The target was a bacterial transcriptional regulator of the XRE family.

Target sequence: MVSKKQLLGMRIKEFREKRKFTQDKLAEIVGIDPKHLSRIENGRNYPSFETLEKILDSLEISYEDIFKYSHFLDKKFLIENIEKKLPTLDNEKLKFIYKMINEL

Starting minibinder sequence: SEEEEEEELVELFSKMSEESLLNLMLITIEVLIEAAQRGDEDIWKEAQKEGAIVMAAYRKFKERKAQ

All structures and effects on binding described here were predicted by a model, and none was measured in the laboratory.

## Mutant 1: Ile29Ser/Glu30Lys

The mutations Ile29Ser/Glu30Lys, in binder helix 2, made the design far less likely to bind, by the model. Ile29 had rested against target Ile82 and Met100, and Glu30 had hydrogen-bonded to target Tyr46. The mutant could not be placed reliably, perhaps because of the lost hydrophobic surface, the reversed charge, or both. The starting design remained the template.

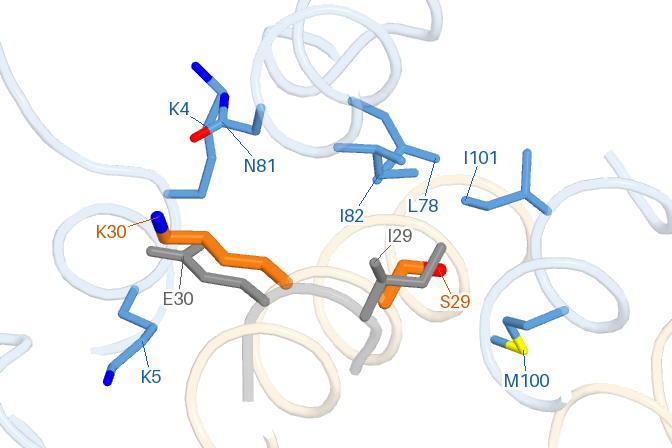
Ile29Ser/Glu30Lys, with old side chains in gray, new ones in orange, and target residues including Lys4, Lys5, Ile82 and Met100 in blue. Each close-up shows one of several predicted models, with close polar atoms joined by dashes; some don't hold up in repeat predictions, and the text doesn't count them.

## Mutant 2: Phe13Leu

Phe13Leu, in helix 1, left the modelled interface essentially unchanged. The phenylalanine had touched target Phe49 and Tyr63, whereas leucine reached only Tyr63. Binder Leu9 picked up a contact with target Phe49, which may have compensated. The mutation was not kept.

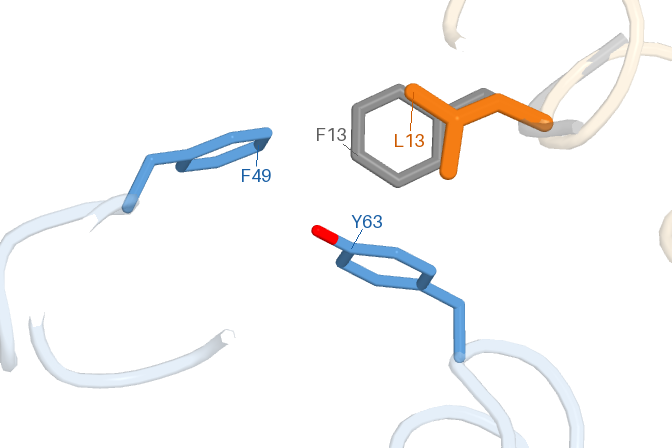
Phe13Leu beside target Phe49 and Tyr63.

## Mutant 3: Ser20Tyr/Leu26Tyr

With Ser20Tyr/Leu26Tyr in helix 2, the modelled interface deteriorated. Ser20 had hydrogen-bonded to target Glu64 and the Lys68 backbone, but its bulky replacement merely grazed target Phe67. Tyr26 retained the leucine's contact with target Leu78 and added Phe72, Leu73 and Leu104. The binder shifted, however, and its Ser17 also lost its bonds to target Glu64. The disrupted polar network probably outweighed the extra packing.

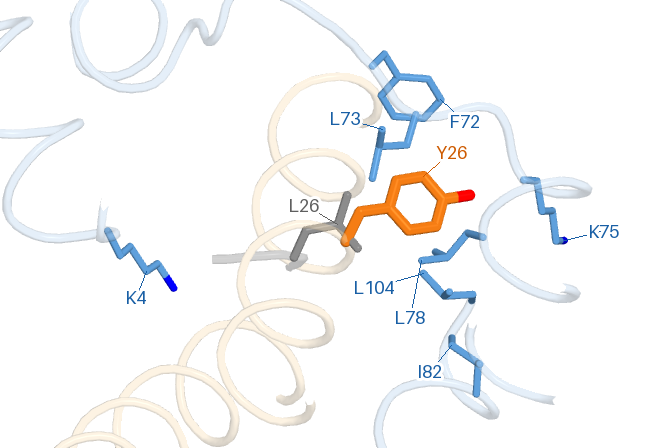
Leu26Tyr among target Phe72, Leu73, Leu78 and Leu104.

## Mutant 4: Asn23Tyr/Leu24Val

The helix 2 mutant Asn23Tyr/Leu24Val was about as likely to bind as the template, by the model. Asn23 had hydrogen-bonded to the target backbone at Phe67, and tyrosine bonded instead at Lys4 and Leu8, apparently an even exchange. Val24 preserved the leucine's contacts with target Phe49 and Phe67. Neither mutation was carried forward.

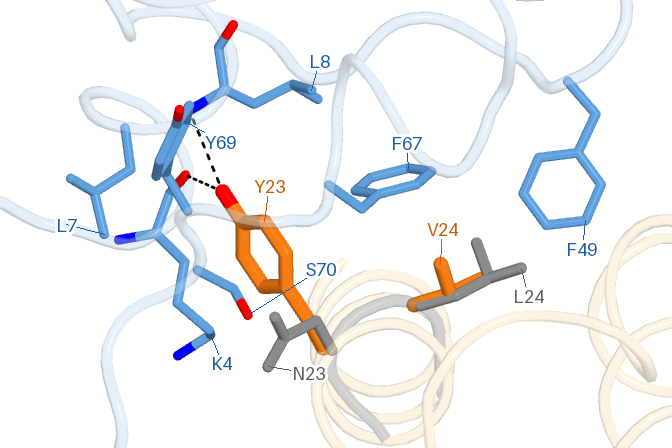
Asn23Tyr/Leu24Val with target Lys4, Leu8, Phe49 and Phe67.

## Mutant 5: Leu12Ile/Leu26Pro

Leu12Ile/Leu26Pro caused the modelled interface to deteriorate sharply. Leu12, in helix 1, had lain against target Tyr63, and Leu26 against target Leu78, but the mutant gave no dependable binding arrangement. Proline lacks the amide hydrogen needed within a helix, so distortion of helix 2 was a plausible cause, although neither mutation was tested alone.

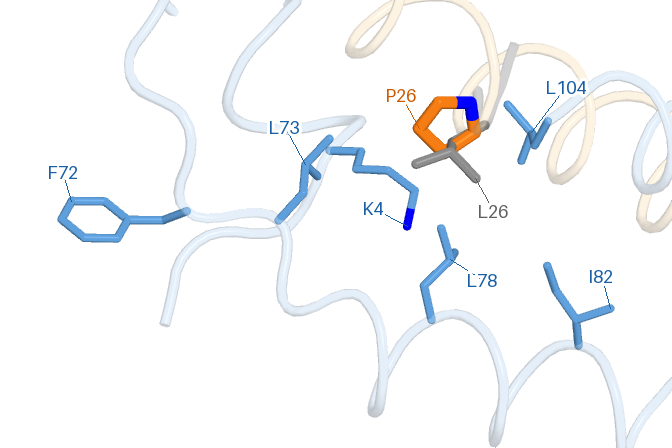
Leu26Pro near target Phe72, Leu73 and Leu78.

## Mutant 6: Leu24Pro/Glu50Asp

With Leu24Pro/Glu50Asp, the modelled interface improved, and this mutant became the template. Pro24 maintained the packing against target Phe49 and Phe67, perhaps because it sat near the start of helix 2, where proline is more easily accommodated. In helix 3, Asp50 kept the glutamate's hydrogen bond to the backbone of target Phe49, added one to Tyr46 and touched Ser48. The shorter acid may have fitted this target loop better, but the gain could not be assigned to either mutation.

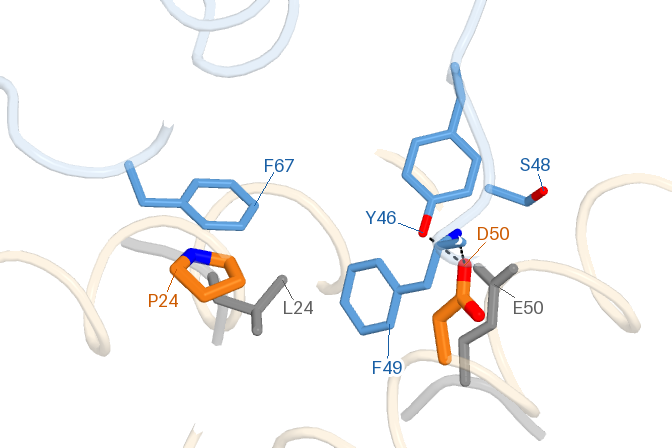
Leu24Pro/Glu50Asp with target Tyr46, Ser48, Phe49 and Phe67.

## Mutant 7: Tyr58Lys

Tyr58Lys, in helix 3, made binding much less likely, by the model. The tyrosine had lain against target Glu103 and Leu104 and hydrogen-bonded to Lys75. Lysine offered only a bond to the backbone of target Leu104, and the salt bridge between binder Glu18 and target Lys75 disappeared. Losing the ring and placing a positive charge near that target lysine may both have contributed.

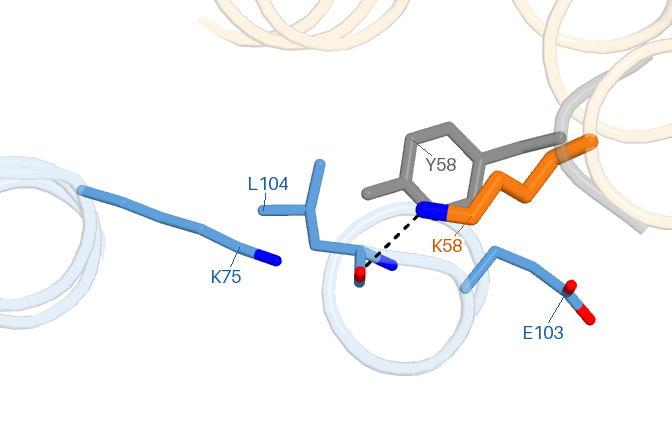
Tyr58Lys beside target Lys75, Glu103 and Leu104.

## Mutant 8: Lys62Asn

After Lys62Asn, late in helix 3, the modelled interface deteriorated. Both side chains hydrogen-bonded to the backbone of target Glu103, but only lysine could form a salt bridge with its carboxylate. This suggested that the charge pair mattered in its own right.

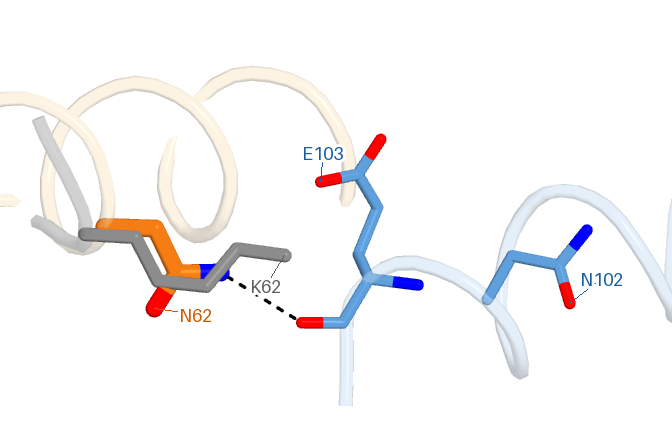
Lys62Asn beside target Asn102 and Glu103.

## Mutant 9: Tyr58Ser

The Tyr58Ser mutant was less likely to bind than the template, by the model. Serine formed hydrogen bonds with target Glu103, but gave up the ring's packing against Glu103 and Leu104 and its bond to Lys75. The penalty was milder than with lysine, consistent with one cost for removing the ring and another for adding positive charge.

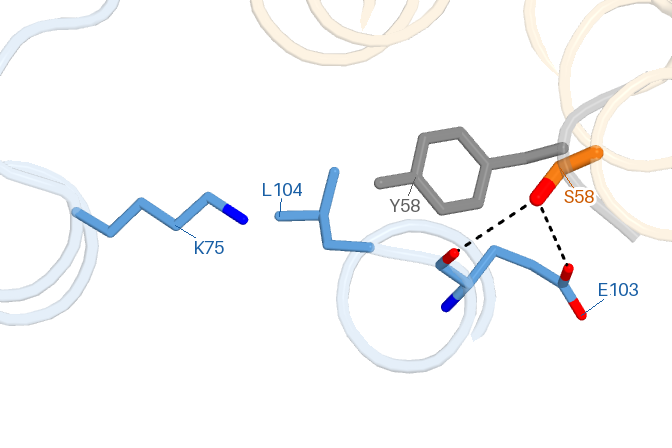
Tyr58Ser with target Lys75, Glu103 and Leu104.

## Mutant 10: Leu9Met/Glu30Trp

Combining Leu9Met/Glu30Trp made the modelled interface deteriorate severely. Binder residue 9 left target Phe49 and Tyr63 for Met1. In this template, Glu30 had hydrogen-bonded to the backbone of target Lys4 and Lys5, at the start of a helix, where exposed amides generally suit a carboxylate. Tryptophan lay against target Met10 and Asn81 instead. Either loss could have been responsible.

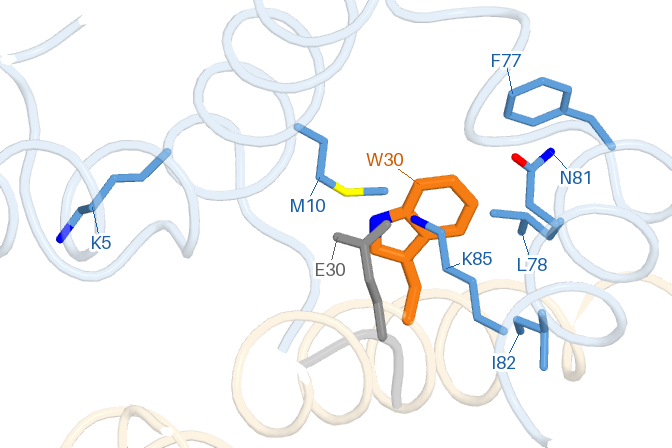
Glu30Trp with target Lys5, Met10 and Asn81.

## Mutant 11: Leu9Pro

Leu9Pro lowered the modelled likelihood of binding. Where leucine had packed against the rings of target Phe49 and Tyr63, proline only brushed Glu53 and Tyr63. It was probably too short to cover this aromatic patch, and may also have strained binder helix 1.

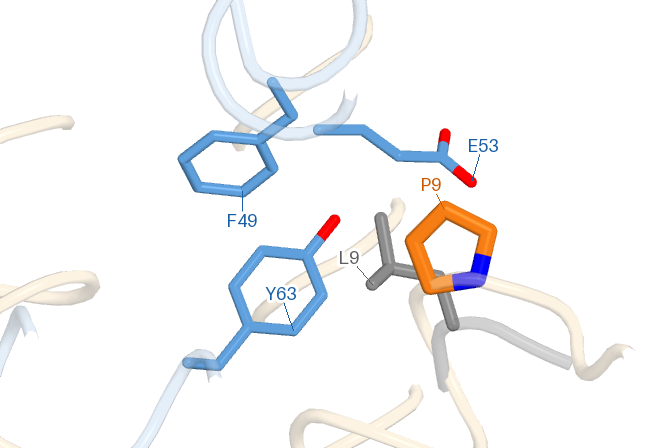
Leu9Pro near target Phe49, Glu53 and Tyr63.

## Mutant 12: Asn23Ile

When Asn23Ile was introduced into helix 2, the modelled interface deteriorated. The asparagine had hydrogen-bonded to the backbone of target Phe67 and Tyr69 and touched His71. Isoleucine retained only packing against target Phe67. Since tyrosine had found other backbone partners in mutant 4 with no net penalty, this position appeared to favor a side chain capable of hydrogen bonding.

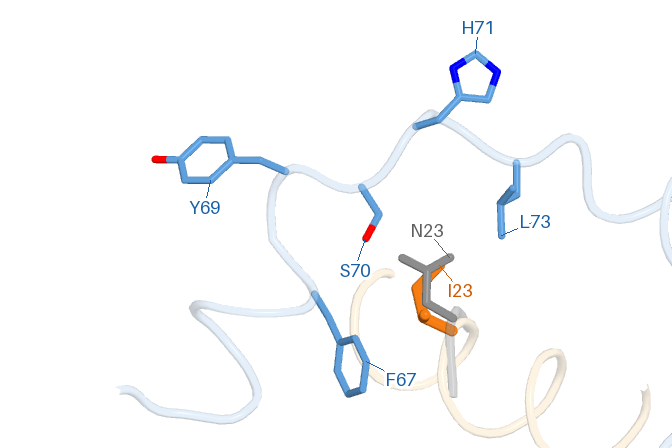
Asn23Ile beside target Phe67, Tyr69 and His71.

## Mutant 13: Met55Leu

Met55Leu, in helix 3, made the design more likely to bind, by the model, and was added to the template. Leucine kept the methionine's contacts with target Lys99, Met100 and Glu103 but no longer reached Phe96. The contacts alone did not explain the gain, although a less flexible side chain may cost less to immobilize.

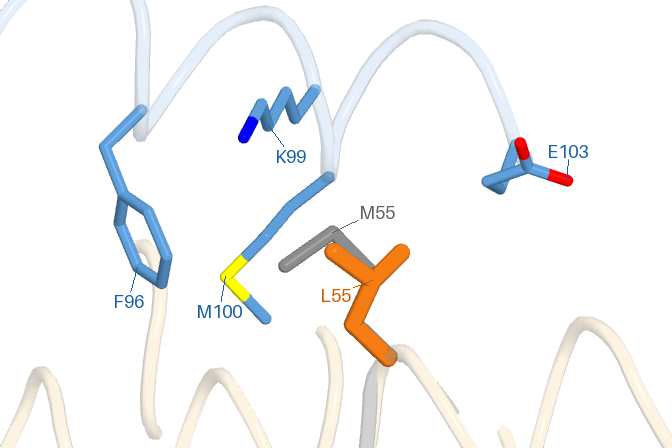
Met55Leu among target Phe96, Lys99, Met100 and Glu103.

## Mutant 14: Asp50Phe

With Asp50Phe, the modelled interface held steady. The aspartate's hydrogen bonds to target Tyr46 and the Phe49 backbone were lost, while the new ring settled against target Phe49 and Tyr63. Binder Leu9, Leu12 and Phe13 each lost contact with one of those rings. The new aromatic packing seemingly balanced these losses, and the template retained Asp50.

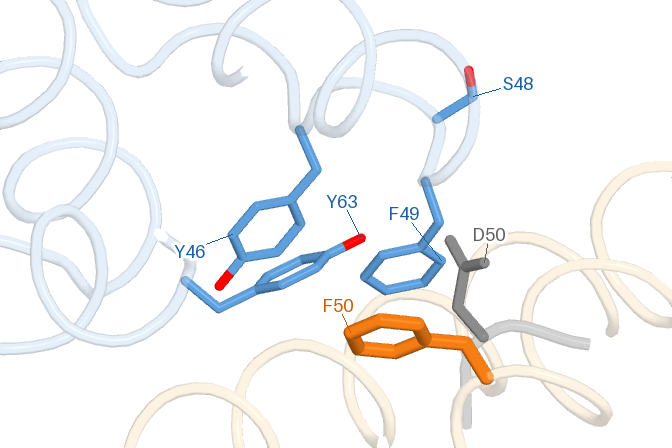
Asp50Phe with target Tyr46, Ser48, Phe49 and Tyr63.

## Mutant 15: Met16Asn

Met16Asn, in the loop between helices 1 and 2, made binding less likely, by the model. Methionine had spanned target Tyr63, Glu64 and Phe67, whereas asparagine found no consistent partner. The binder moved, and its Leu9 and Leu12 came away from target Tyr63. The long nonpolar side chain had probably helped anchor this region.

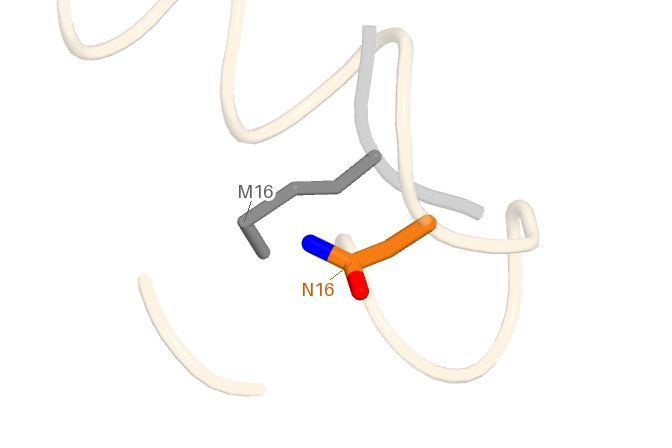
Met16Asn, with the old binder superimposed on the new pose and no target residue near enough to be drawn.

## Mutant 16: Asp50Lys

Asp50Lys brought a steep deterioration of the modelled interface. Aspartate had bonded to target Tyr46 and Phe49, but the mutant had no trustworthy placement. Because two acids and phenylalanine had been accepted here, lost hydrogen bonds seemed an insufficient explanation. Positive charge may have been unwelcome beside target Phe49, at the start of a helix.

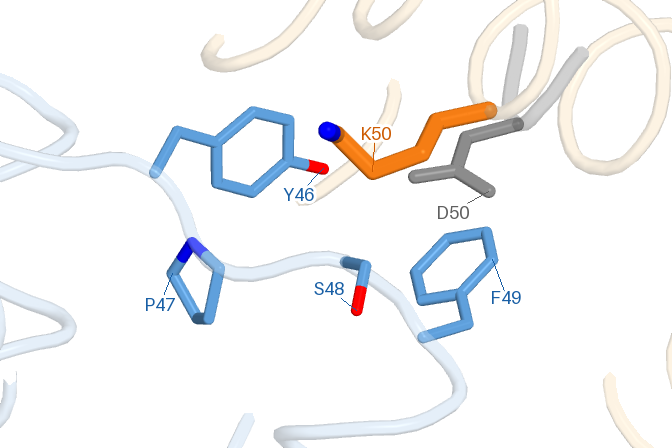
Asp50Lys near target Tyr46, Pro47, Ser48 and Phe49.

## Mutant 17: Asp50Asn/Ile53Lys

The helix 3 mutant Asp50Asn/Ile53Lys was far less likely to bind, by the model. Both original residues had contacted target Phe49, and the new complex was too uncertain for its contacts to be read. Since position 50 had tolerated uncharged phenylalanine, a lysine next to the target's ring was a reasonable suspect, though its effect was not isolated.

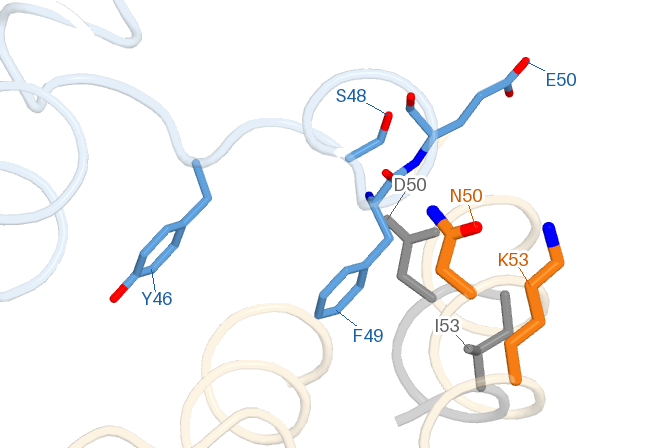
Asp50Asn/Ile53Lys with target Tyr46, Ser48 and Phe49.

## Mutant 18: Ile27Leu

With Ile27Leu in helix 2, the modelled interface improved greatly, and the mutation was kept. Both isomers touched target Lys4, Tyr46 and Phe67, but leucine exchanged target Leu8 for Lys5. Elsewhere, binder Phe13, Leu26 and Ile29 gained contacts with target Phe67, Leu73 and Ile101, respectively, while others lapsed, including the salt bridge from binder Glu18 to target Lys75. These exchanges did not clearly account for so large a gain. Leucine branches farther from the backbone and favors helices more than isoleucine does, so it may have seated helix 2 better.

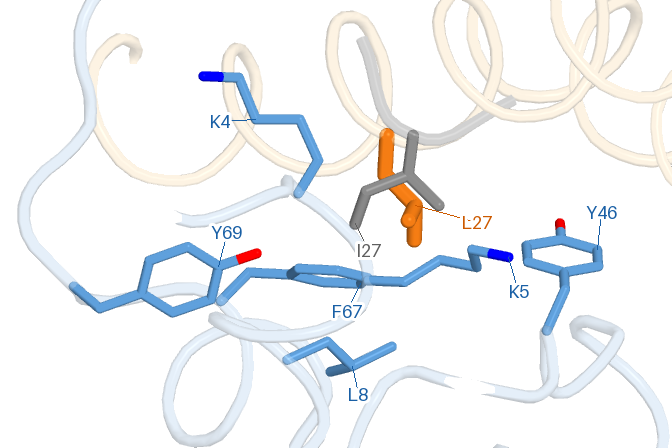
Ile27Leu among target Lys4, Lys5, Leu8, Tyr46 and Phe67.

## The final design

The best design carried Leu24Pro/Ile27Leu/Glu50Asp/Met55Leu. By the model, it was far more likely to bind than the starting design, and its interface was predicted with confidence.

Final sequence: SEEEEEEELVELFSKMSEESLLNPMLLTIEVLIEAAQRGDEDIWKEAQKDGAIVLAAYRKFKERKAQ

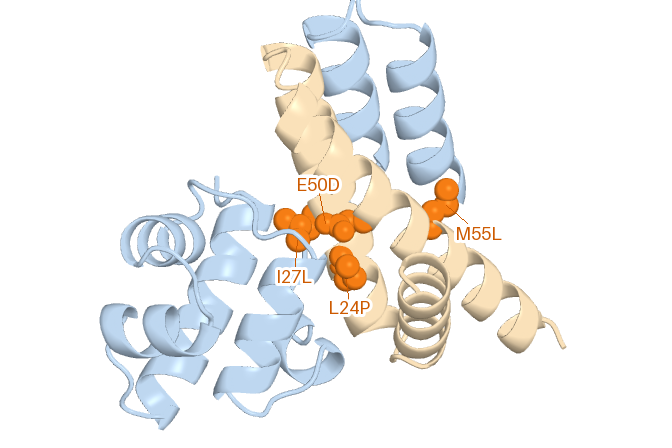
The final complex, with the target in pale blue, the binder in pale orange and the side chains that differ from the start as orange spheres.

The predictions favored nonpolar cover for the target's aromatic residues Tyr46, Phe49, Tyr63 and Phe67, supplied by binder Leu9, Met16 and especially Leu27, with phenylalanine or leucine at position 13. Against the target's C-terminal helix, they favored leucine at binder position 55, tyrosine at 58 and a salt-bridging lysine at 62.

Where target backbone was exposed, the preferred designs offered hydrogen-bonding partners: binder Asn23 and, on the evidence of double mutants only, Ser20 and Glu30. Position 50 accepted an acid or an aromatic ring. The predictions disfavored lysine at binder positions 50 and 58, a short polar residue at 16, isoleucine at 23 and proline at 9. Proline at 26 and lysine at 53 were also suspect, whereas proline at 24 was accommodated.